# Varying a minibinder against the ribonuclease VapC

Target, ribonuclease VapC: MRSVLDASAILAFLQGEPGADAVESVLTDQAHCSAVNWSEVAQKVRSAGGDWPVADALLSSYGIQIEPATIADAEAAARSWRRGSGLSLADRFCLALGERLGATVWTADTAWSSVADVRQIR

Starting minibinder, 69 residues: METKARLYLRYARKLISQQDDPSFKAAAERLIDDMEAFFNSGSDDKGVTAEVKQEGLDIVAELREARRQ

A model of the two together, with the target as the first chain:
């Protein structure tokens, strides 16, 4: 089964937070990440004083597939917008990728608890 | 804080688990240099305890041994 990781799940893995082992299992089994969420991860690693080249090397060693953000993804993200949902544009690109690939979406962000077909890593 | 130390430790353990990979020796050699520079620098210990420092140096030694194989 294909899986999509959002930025929060990847960050939890990089930091060894609760749920990191679940993310590692996902990474070993056809993991995908939207380029939009990849940018968010890179920005947060750098802003936290981390070494982005090392984080990139680690994630790449699992074979994570970084998917381009497409026009179809952008239109799906627009359709999924709901006033007050708490999901950012980047979150909705993650969901759009999950829909496009027919993949399970994994997150560490409890704001997603009301979203169907999304799994929590912790 | 300890974000950089955590990344080094996680990547080093990943490389050790895959030491039969053709790219292992080149990746390990580069990582050893970076980790020694980081853990021996003492640059204000951005949240790196003595225990984490020793863990890092122990893993460097393990990488060096695996590289010799």
């Amino acid at each position: 089964m294909r899986s999509v990781l959002d930025a929060s799940a990847i960050l939890a893995f990089l930091q060894g937070e609760p749920g990191a082992d679940a993310v590692e299992s996902v990474l070993t089994d056809q993991a995908h990440c939207s380029a939009v969420n990849w940018s968010e991860v890179a920005q947060k690693v750098r802003s936290a004083g981390g070494d982005w080249p090392v984080a990139d090397a680690l994630l790449s060693s699992y074979g994570i597939q970084i998917e381009p953000a497409t026009i179809a993804d952008a239109e799906a993200a627009a359709r999924s917008w709901r006033r007050g949902s708490g999901l950012s544009l980047a979150d909705r690109f993650c969901l759009a990728l999950g829909e496009r690939l027919g993949a399970t979406v994994w997150t560490a962000d409890t704001a997603w608890s009301s979203v169907a077909d999304v799994r929590q890593i912790r | 804080m300890e974000t950089k130390a955590r990344l080094y430790l996680r990547y080093a353990r990943k490389l050790i688990s895959q030491q039969d990979d053709p790219s292992f020796k080149a990746a390990a050699e580069r990582l050893i240099d970076d980790m020694e520079a980081f853990f021996n620098s003492g640059s204000d210990d951005k949240g790196v305890t003595a225990e984490v420092k020793q863990e890092g140096l122990d893993i460097v030694a393990e990488l060096r041994e695996a590289r010799r194989q």

The binder lays its first helix across a largely helical patch of VapC. Target residues F13, L14, V54, A55, A57 and L58 form a nonpolar surface, with the loop carrying G50 and D51 at one end and S61 and Y62 at the other. All structures here are predicted, and each outcome is inferred from the computed interface rather than measured.

## Y8F+Y11R

Binder Y8 rests on target V54, while binder Y11 covers target V54, A57 and L58. With both replaced, predicted affinity falls sharply, and no reliable pose emerges. Putting a charge on this nonpolar patch is a plausible cause, though the two substitutions cannot be separated.

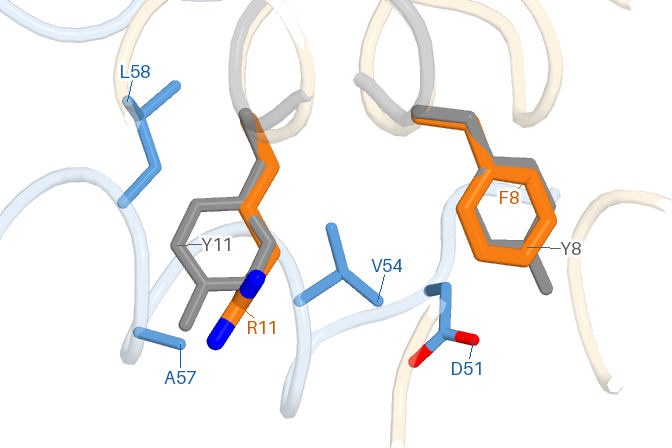
Y8F+Y11R is overlaid on the starting pose, with old side chains gray, new ones orange, and target D51, V54, A57 and L58 blue. Only one of the repeated predictions is pictured each time, with dashes for its possible hydrogen bonds; the description keeps to bonds found in a majority of the models.

## R64Q

Binder R64 sits in the third helix and has no persistent contact with VapC. The design performs about the same in silico and is not kept. Glutamine makes no steady contact either, which probably explains the indifference.

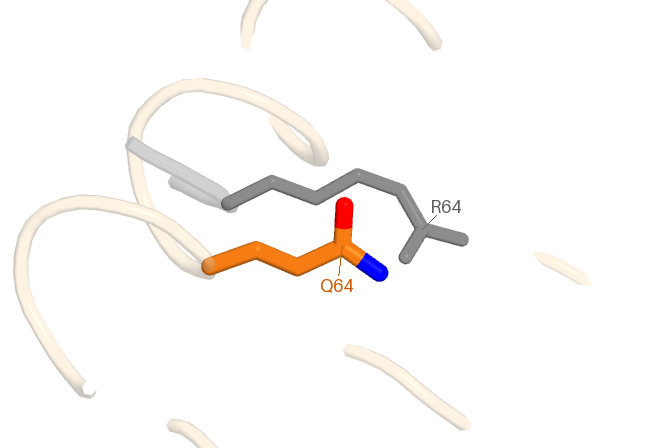
R64Q is shown with no target residue near enough to draw.

## Y11F+K14T

Binder Y11 lies on the nonpolar patch, and binder K14 leans on target L58 and Y62 while hydrogen bonding to the backbone and side chain of S61. The modelled interface deteriorates badly, leaving no dependable pose. Threonine is probably too short to replace lysine's bonds, although the missing tyrosine hydroxyl may also matter.

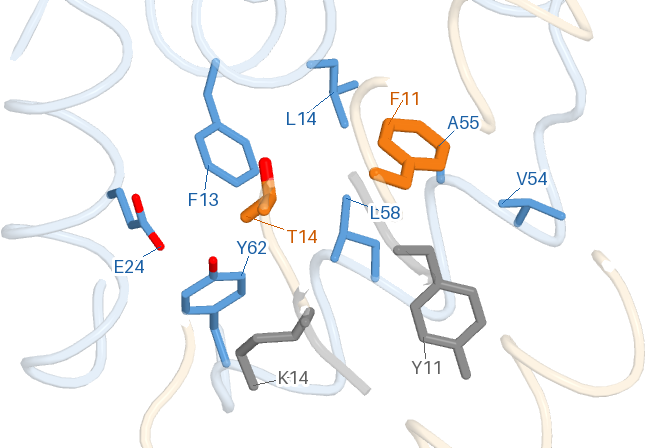
Y11F+K14T is shown with target residues including V54, L58 and Y62.

## K4M+Y8R+Y11Q+K14R

These positions form a stripe along the binder helix: K4 touches target D51, the tyrosines share target V54, and K14 bonds to target S61. The design underperforms heavily in silico and cannot be placed with confidence. Trading both rings for polar side chains likely removes too much hydrophobic surface.

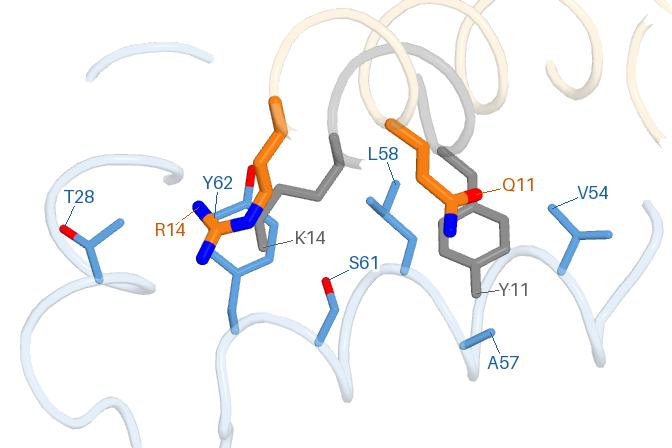
Y11Q and K14R appear with target residues including V54, A57, L58, S61 and Y62.

## T3F

Binder T3, near the start of the helix, touches only target G50. With phenylalanine here, predicted affinity rises, and this becomes the working design. The ring keeps G50 and also reaches target L14, Q15, V45 and A48. It probably buries surface that threonine cannot reach, outweighing a lost contact between binder R10 and target L14.

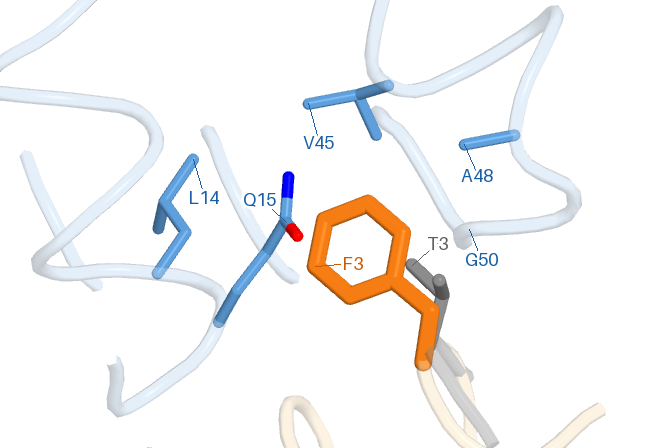
T3F is shown among target L14, Q15, V45, A48 and G50.

## F3L+R10M+Y11L+K14R

Binder F3 occupies the niche beside target V45, and binder R10 lies against target F13 and bonds to its backbone. Binder Y11 and K14 share target L58. Predicted affinity is essentially unchanged, so the working design stands.

Binder L3 retains only target A48 and G50, whereas M10 spans target F13, L14 and L58. Binder L11 and R14 preserve their predecessors' contacts. Elsewhere, binder R6 and Y8 gain hydrogen bonds to target L14 and D51 respectively, while binder L7 leaves the target loop. Gains and losses may simply cancel.

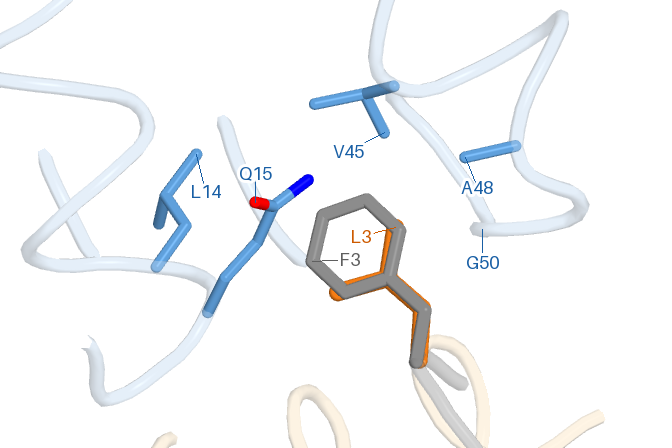
F3L is shown beside target L14, Q15, V45, A48 and G50.

## K4R+R10F+Y11L+K14L

Binder K4 meets target D51 and binder Y11 covers the nonpolar patch, while R10 and K14 bond to target F13 and S61 respectively. Predicted affinity falls steeply, and no trustworthy pose remains. Neither phenylalanine nor leucine can make side-chain hydrogen bonds, so the helix may lose polar contacts that set its position.

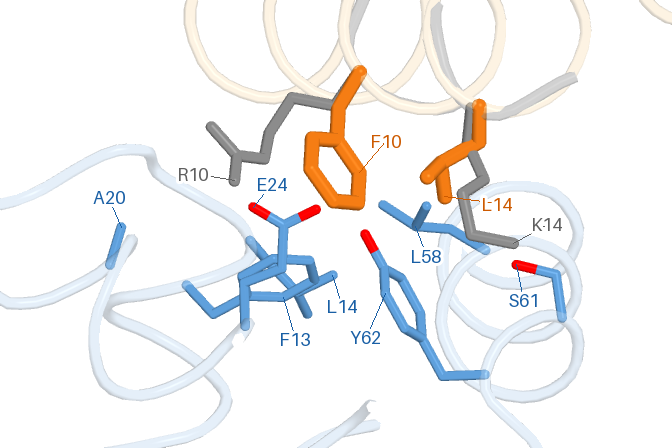
R10F and K14L are overlaid on the working design's pose, near target F13, L14, L58, S61 and Y62.

## F3Q+R6I+L7I+R10Y

Binder F3 and L7 both touch target L14 and G50, while binder R6 and R10 bond to the target backbone at Q15 and F13. In silico, this design underperforms by a wide margin. Without a credible pose the cause is uncertain, but a polar glutamine and two β-branched isoleucines may fit poorly around target L14.

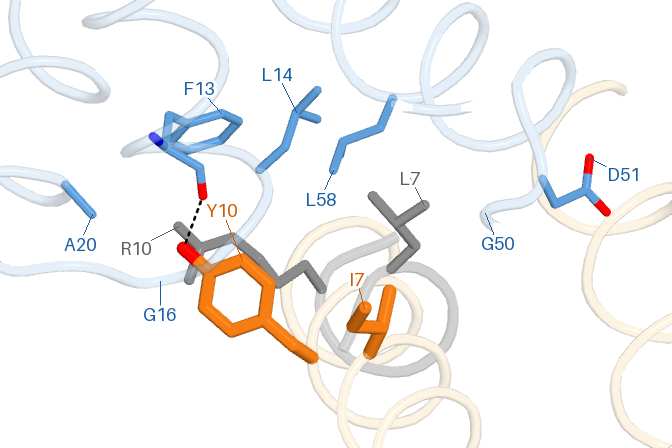
L7I and R10Y appear with target residues including F13, L14, G50 and D51.

## F3W+R6K+L7H+Y11S

Binder F3 and R6 share target Q15, binder L7 reaches target L14 and A55, and binder Y11 continues the packing to target L58. The modelled interface deteriorates severely, with no convincing placement of the binder. Histidine and serine probably break up its hydrophobic face, so the result says little about tryptophan itself.

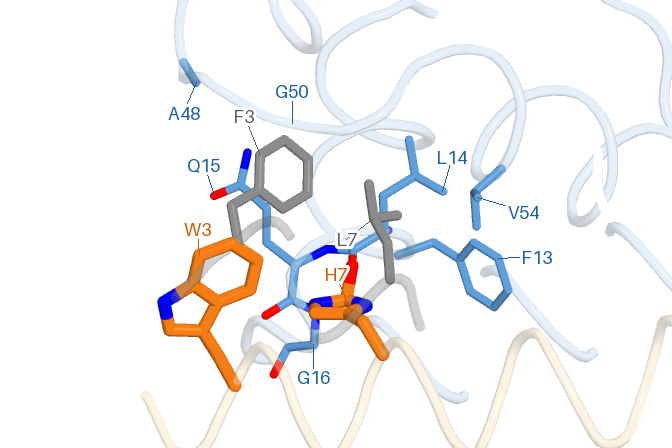
F3W and L7H are drawn with target residues including L14, Q15, A48, G50 and V54.

## F3L+R10M

Binder F3 sits between target L14 and the G50 loop, and binder R10 engages target F13. Predicted affinity rises markedly, and both substitutions enter the working design.

Binder L3 touches just target V45 and G50, and binder R6 and L7 lose some contacts. M10 gives up arginine's backbone bond but lies across target F13, L14 and L58. A flexible, uncharged chain suits that cluster and may explain the gain, although neither substitution is tested alone. The same pair gave no gain alongside Y11L+K14R, so those additions together appear costly in this background.

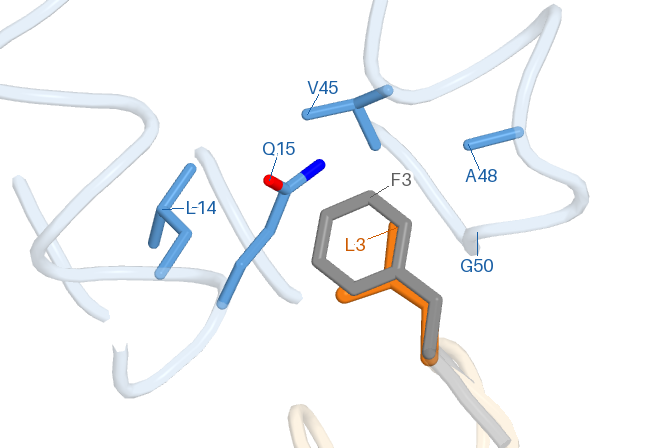
F3L is drawn with target L14, Q15, V45, A48 and G50.

## K4N

Binder K4 lies against D51 in the target loop. With asparagine, predicted affinity holds steady, and the working design keeps its lysine. N4 bonds to the backbone of target G49 and D51 and touches G50. Meanwhile binder L3 loses target V45 and binder K14 loses target L58, perhaps offsetting the new bonds.

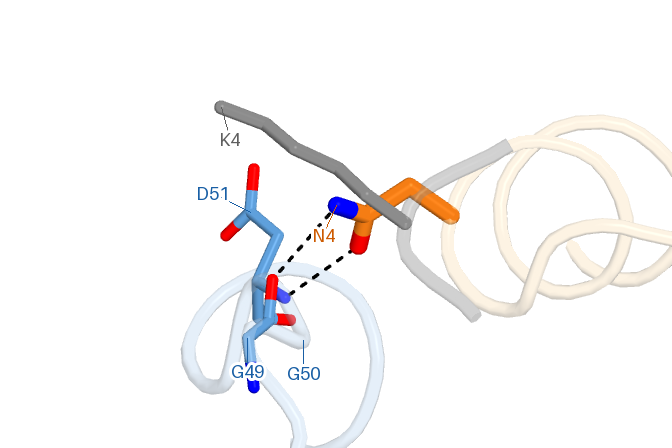
K4N is shown beside target G49, G50 and D51.

## L3F+K4N+Q18M+R67L

Binder L3 touches target V45 and G50, and binder K4 touches target D51. Q18, in a binder loop, only grazes target S61, and R67 in the third helix has no lasting contact. The modelled interface improves, and all four substitutions are carried forward.

Binder F3 regains target L14, Q15 and A48, while N4 bonds to the target loop's backbone. Binder M18 and L67 add no contacts, and binder Y11 and K14 lose target V54 and L58 respectively. A better fit around the loop is the likeliest explanation, but no single substitution can take the credit.

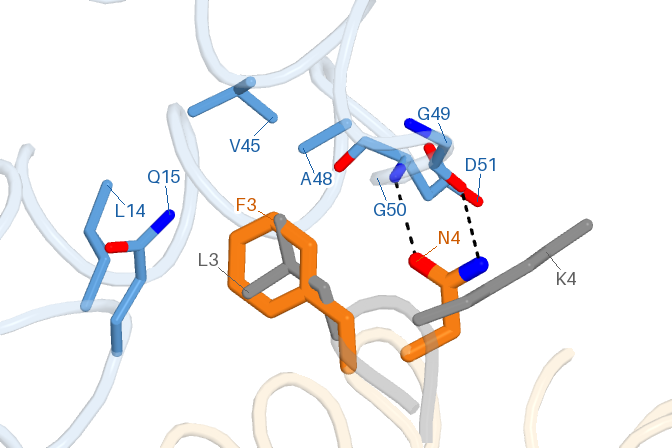
L3F and K4N appear with target L14, Q15, V45, A48, G49, G50 and D51.

## R6H+M10L+Y11L+K14M

Binder R6 and K14 bond to the target backbone at L14 and S61, and between them binder M10 and Y11 share target L58. A large fall in predicted affinity follows.

Binder H6 now bonds to the backbone of target G16, and both leucines stay on nonpolar surface. Binder M14 touches target L58 and S61 without a hydrogen bond, and binder F3 loses target A48. The missing S61 bond is a reasonable suspect, though the contacts hardly explain so large a drop.

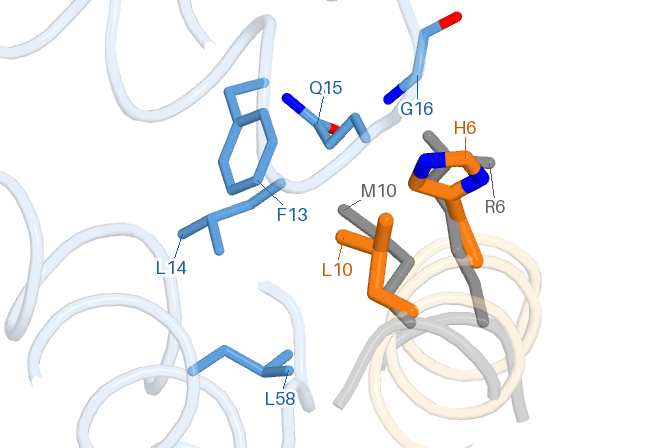
R6H and M10L are shown with target F13, L14, Q15, G16 and L58.

## F3S+R6Y+K14F+M18S

Binder F3 fills the niche by target V45, R6 and K14 bond to the target backbone, and M18 brushes target S61. This combination greatly underperforms the working design in silico.

Neither serine holds a steady contact. Binder Y6 lies on target L14, Q15 and G16, and binder F14 on target S61 and Y62, but both backbone bonds are gone. Emptying the niche while losing those bonds probably accounts for the decline.

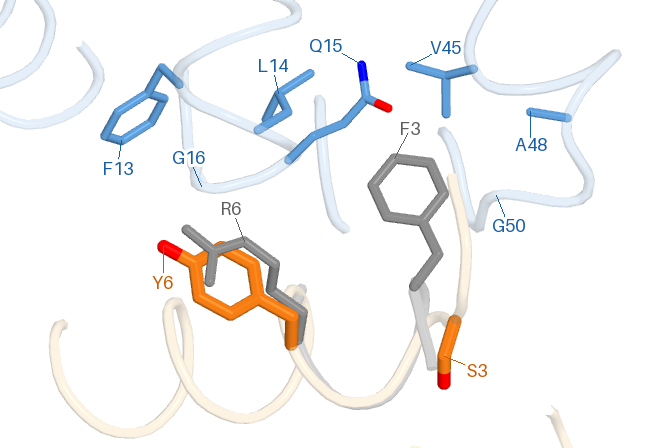
F3S and R6Y appear with target residues including L14, Q15, G16, V45 and A48.

## K14R+A37R

Binder K14 bonds to the backbone of target S61 and touches Y62, while A37, in the binder's second helix, has no stable contact. The modelled interface is about as good as before, and neither substitution is kept. Binder R14 retains lysine's contacts and adds target L58 and a bond to the S61 side chain, while R37 stays unengaged. Either long, basic donor seems adequate at position 14.

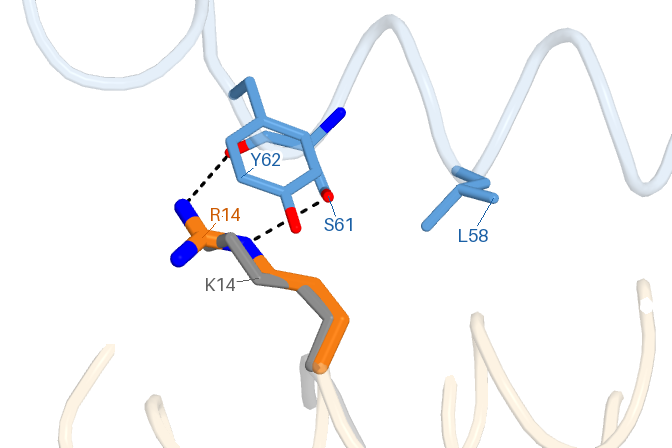
K14R is shown with target L58, S61 and Y62.

## Y11L

In the working design, Y11 rests on target A57 and L58. Leucine leaves predicted affinity about level, and tyrosine stays. L11 touches the same residues, and binder L31 also reaches target A57. This suggests that nonpolar bulk matters more here than the ring or its hydroxyl.

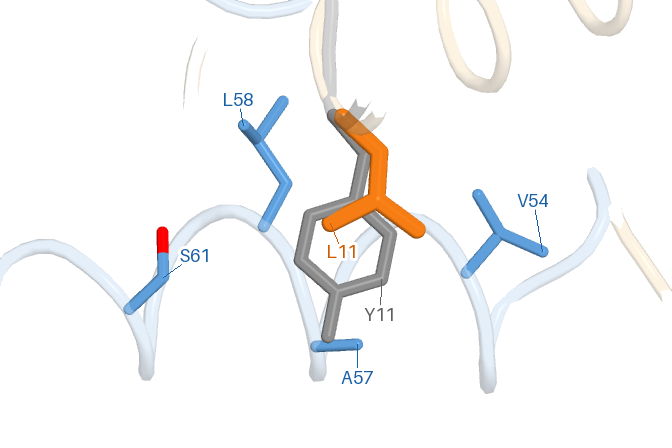
Y11L is shown with target V54, A57, L58 and S61.

## T3F+K4N+R10M+Q18M+R67L

The best design overall is the one produced by L3F+K4N+Q18M+R67L, which inherits R10M. It far outperforms the starting binder in silico, and its interface is confidently predicted.

Final sequence: MEFNARLYLMYARKLISMQDDPSFKAAAERLIDDMEAFFNSGSDDKGVTAEVKQEGLDIVAELREALRQ

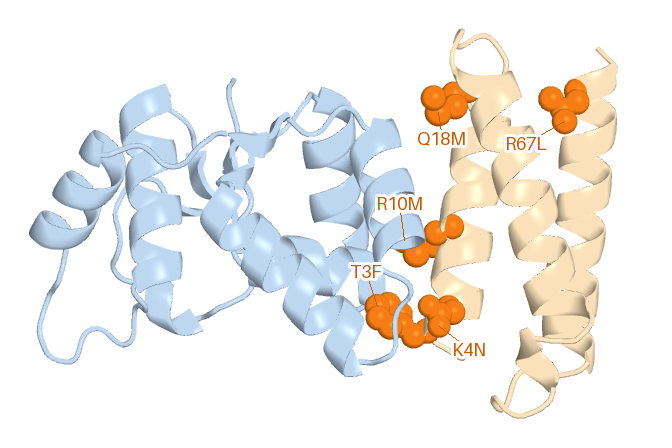
The final complex shows VapC in pale blue and the binder in pale orange, with side chains that differ from the start as orange spheres.

## What VapC wants from a binder

The predictions favor a helix with a hydrophobic face, flanked by hydrogen bonds to the target backbone. On that face, binder F3 fills the niche between target L14, V45 and A48, binder L7 covers target L14 and A55, and binder Y8 meets target V54. Position 10 appears to suit a flexible nonpolar chain, with methionine bridging target F13 and L58. Position 11 accepts tyrosine or leucine over target A57 and L58.

At the edges, the favored models have binder N4 bonding to target G49 and D51, although lysine does about as well in a direct comparison. Binder R6 bonds to target L14, and lysine or arginine at position 14 reaches target S61.

The predictions disfavor designs that put polar residues in place of binder F3, L7 or Y11, or that lack a long donor at position 14, though this evidence comes entirely from combined substitutions. Changes in the binder's second and third helices show no benefit of their own.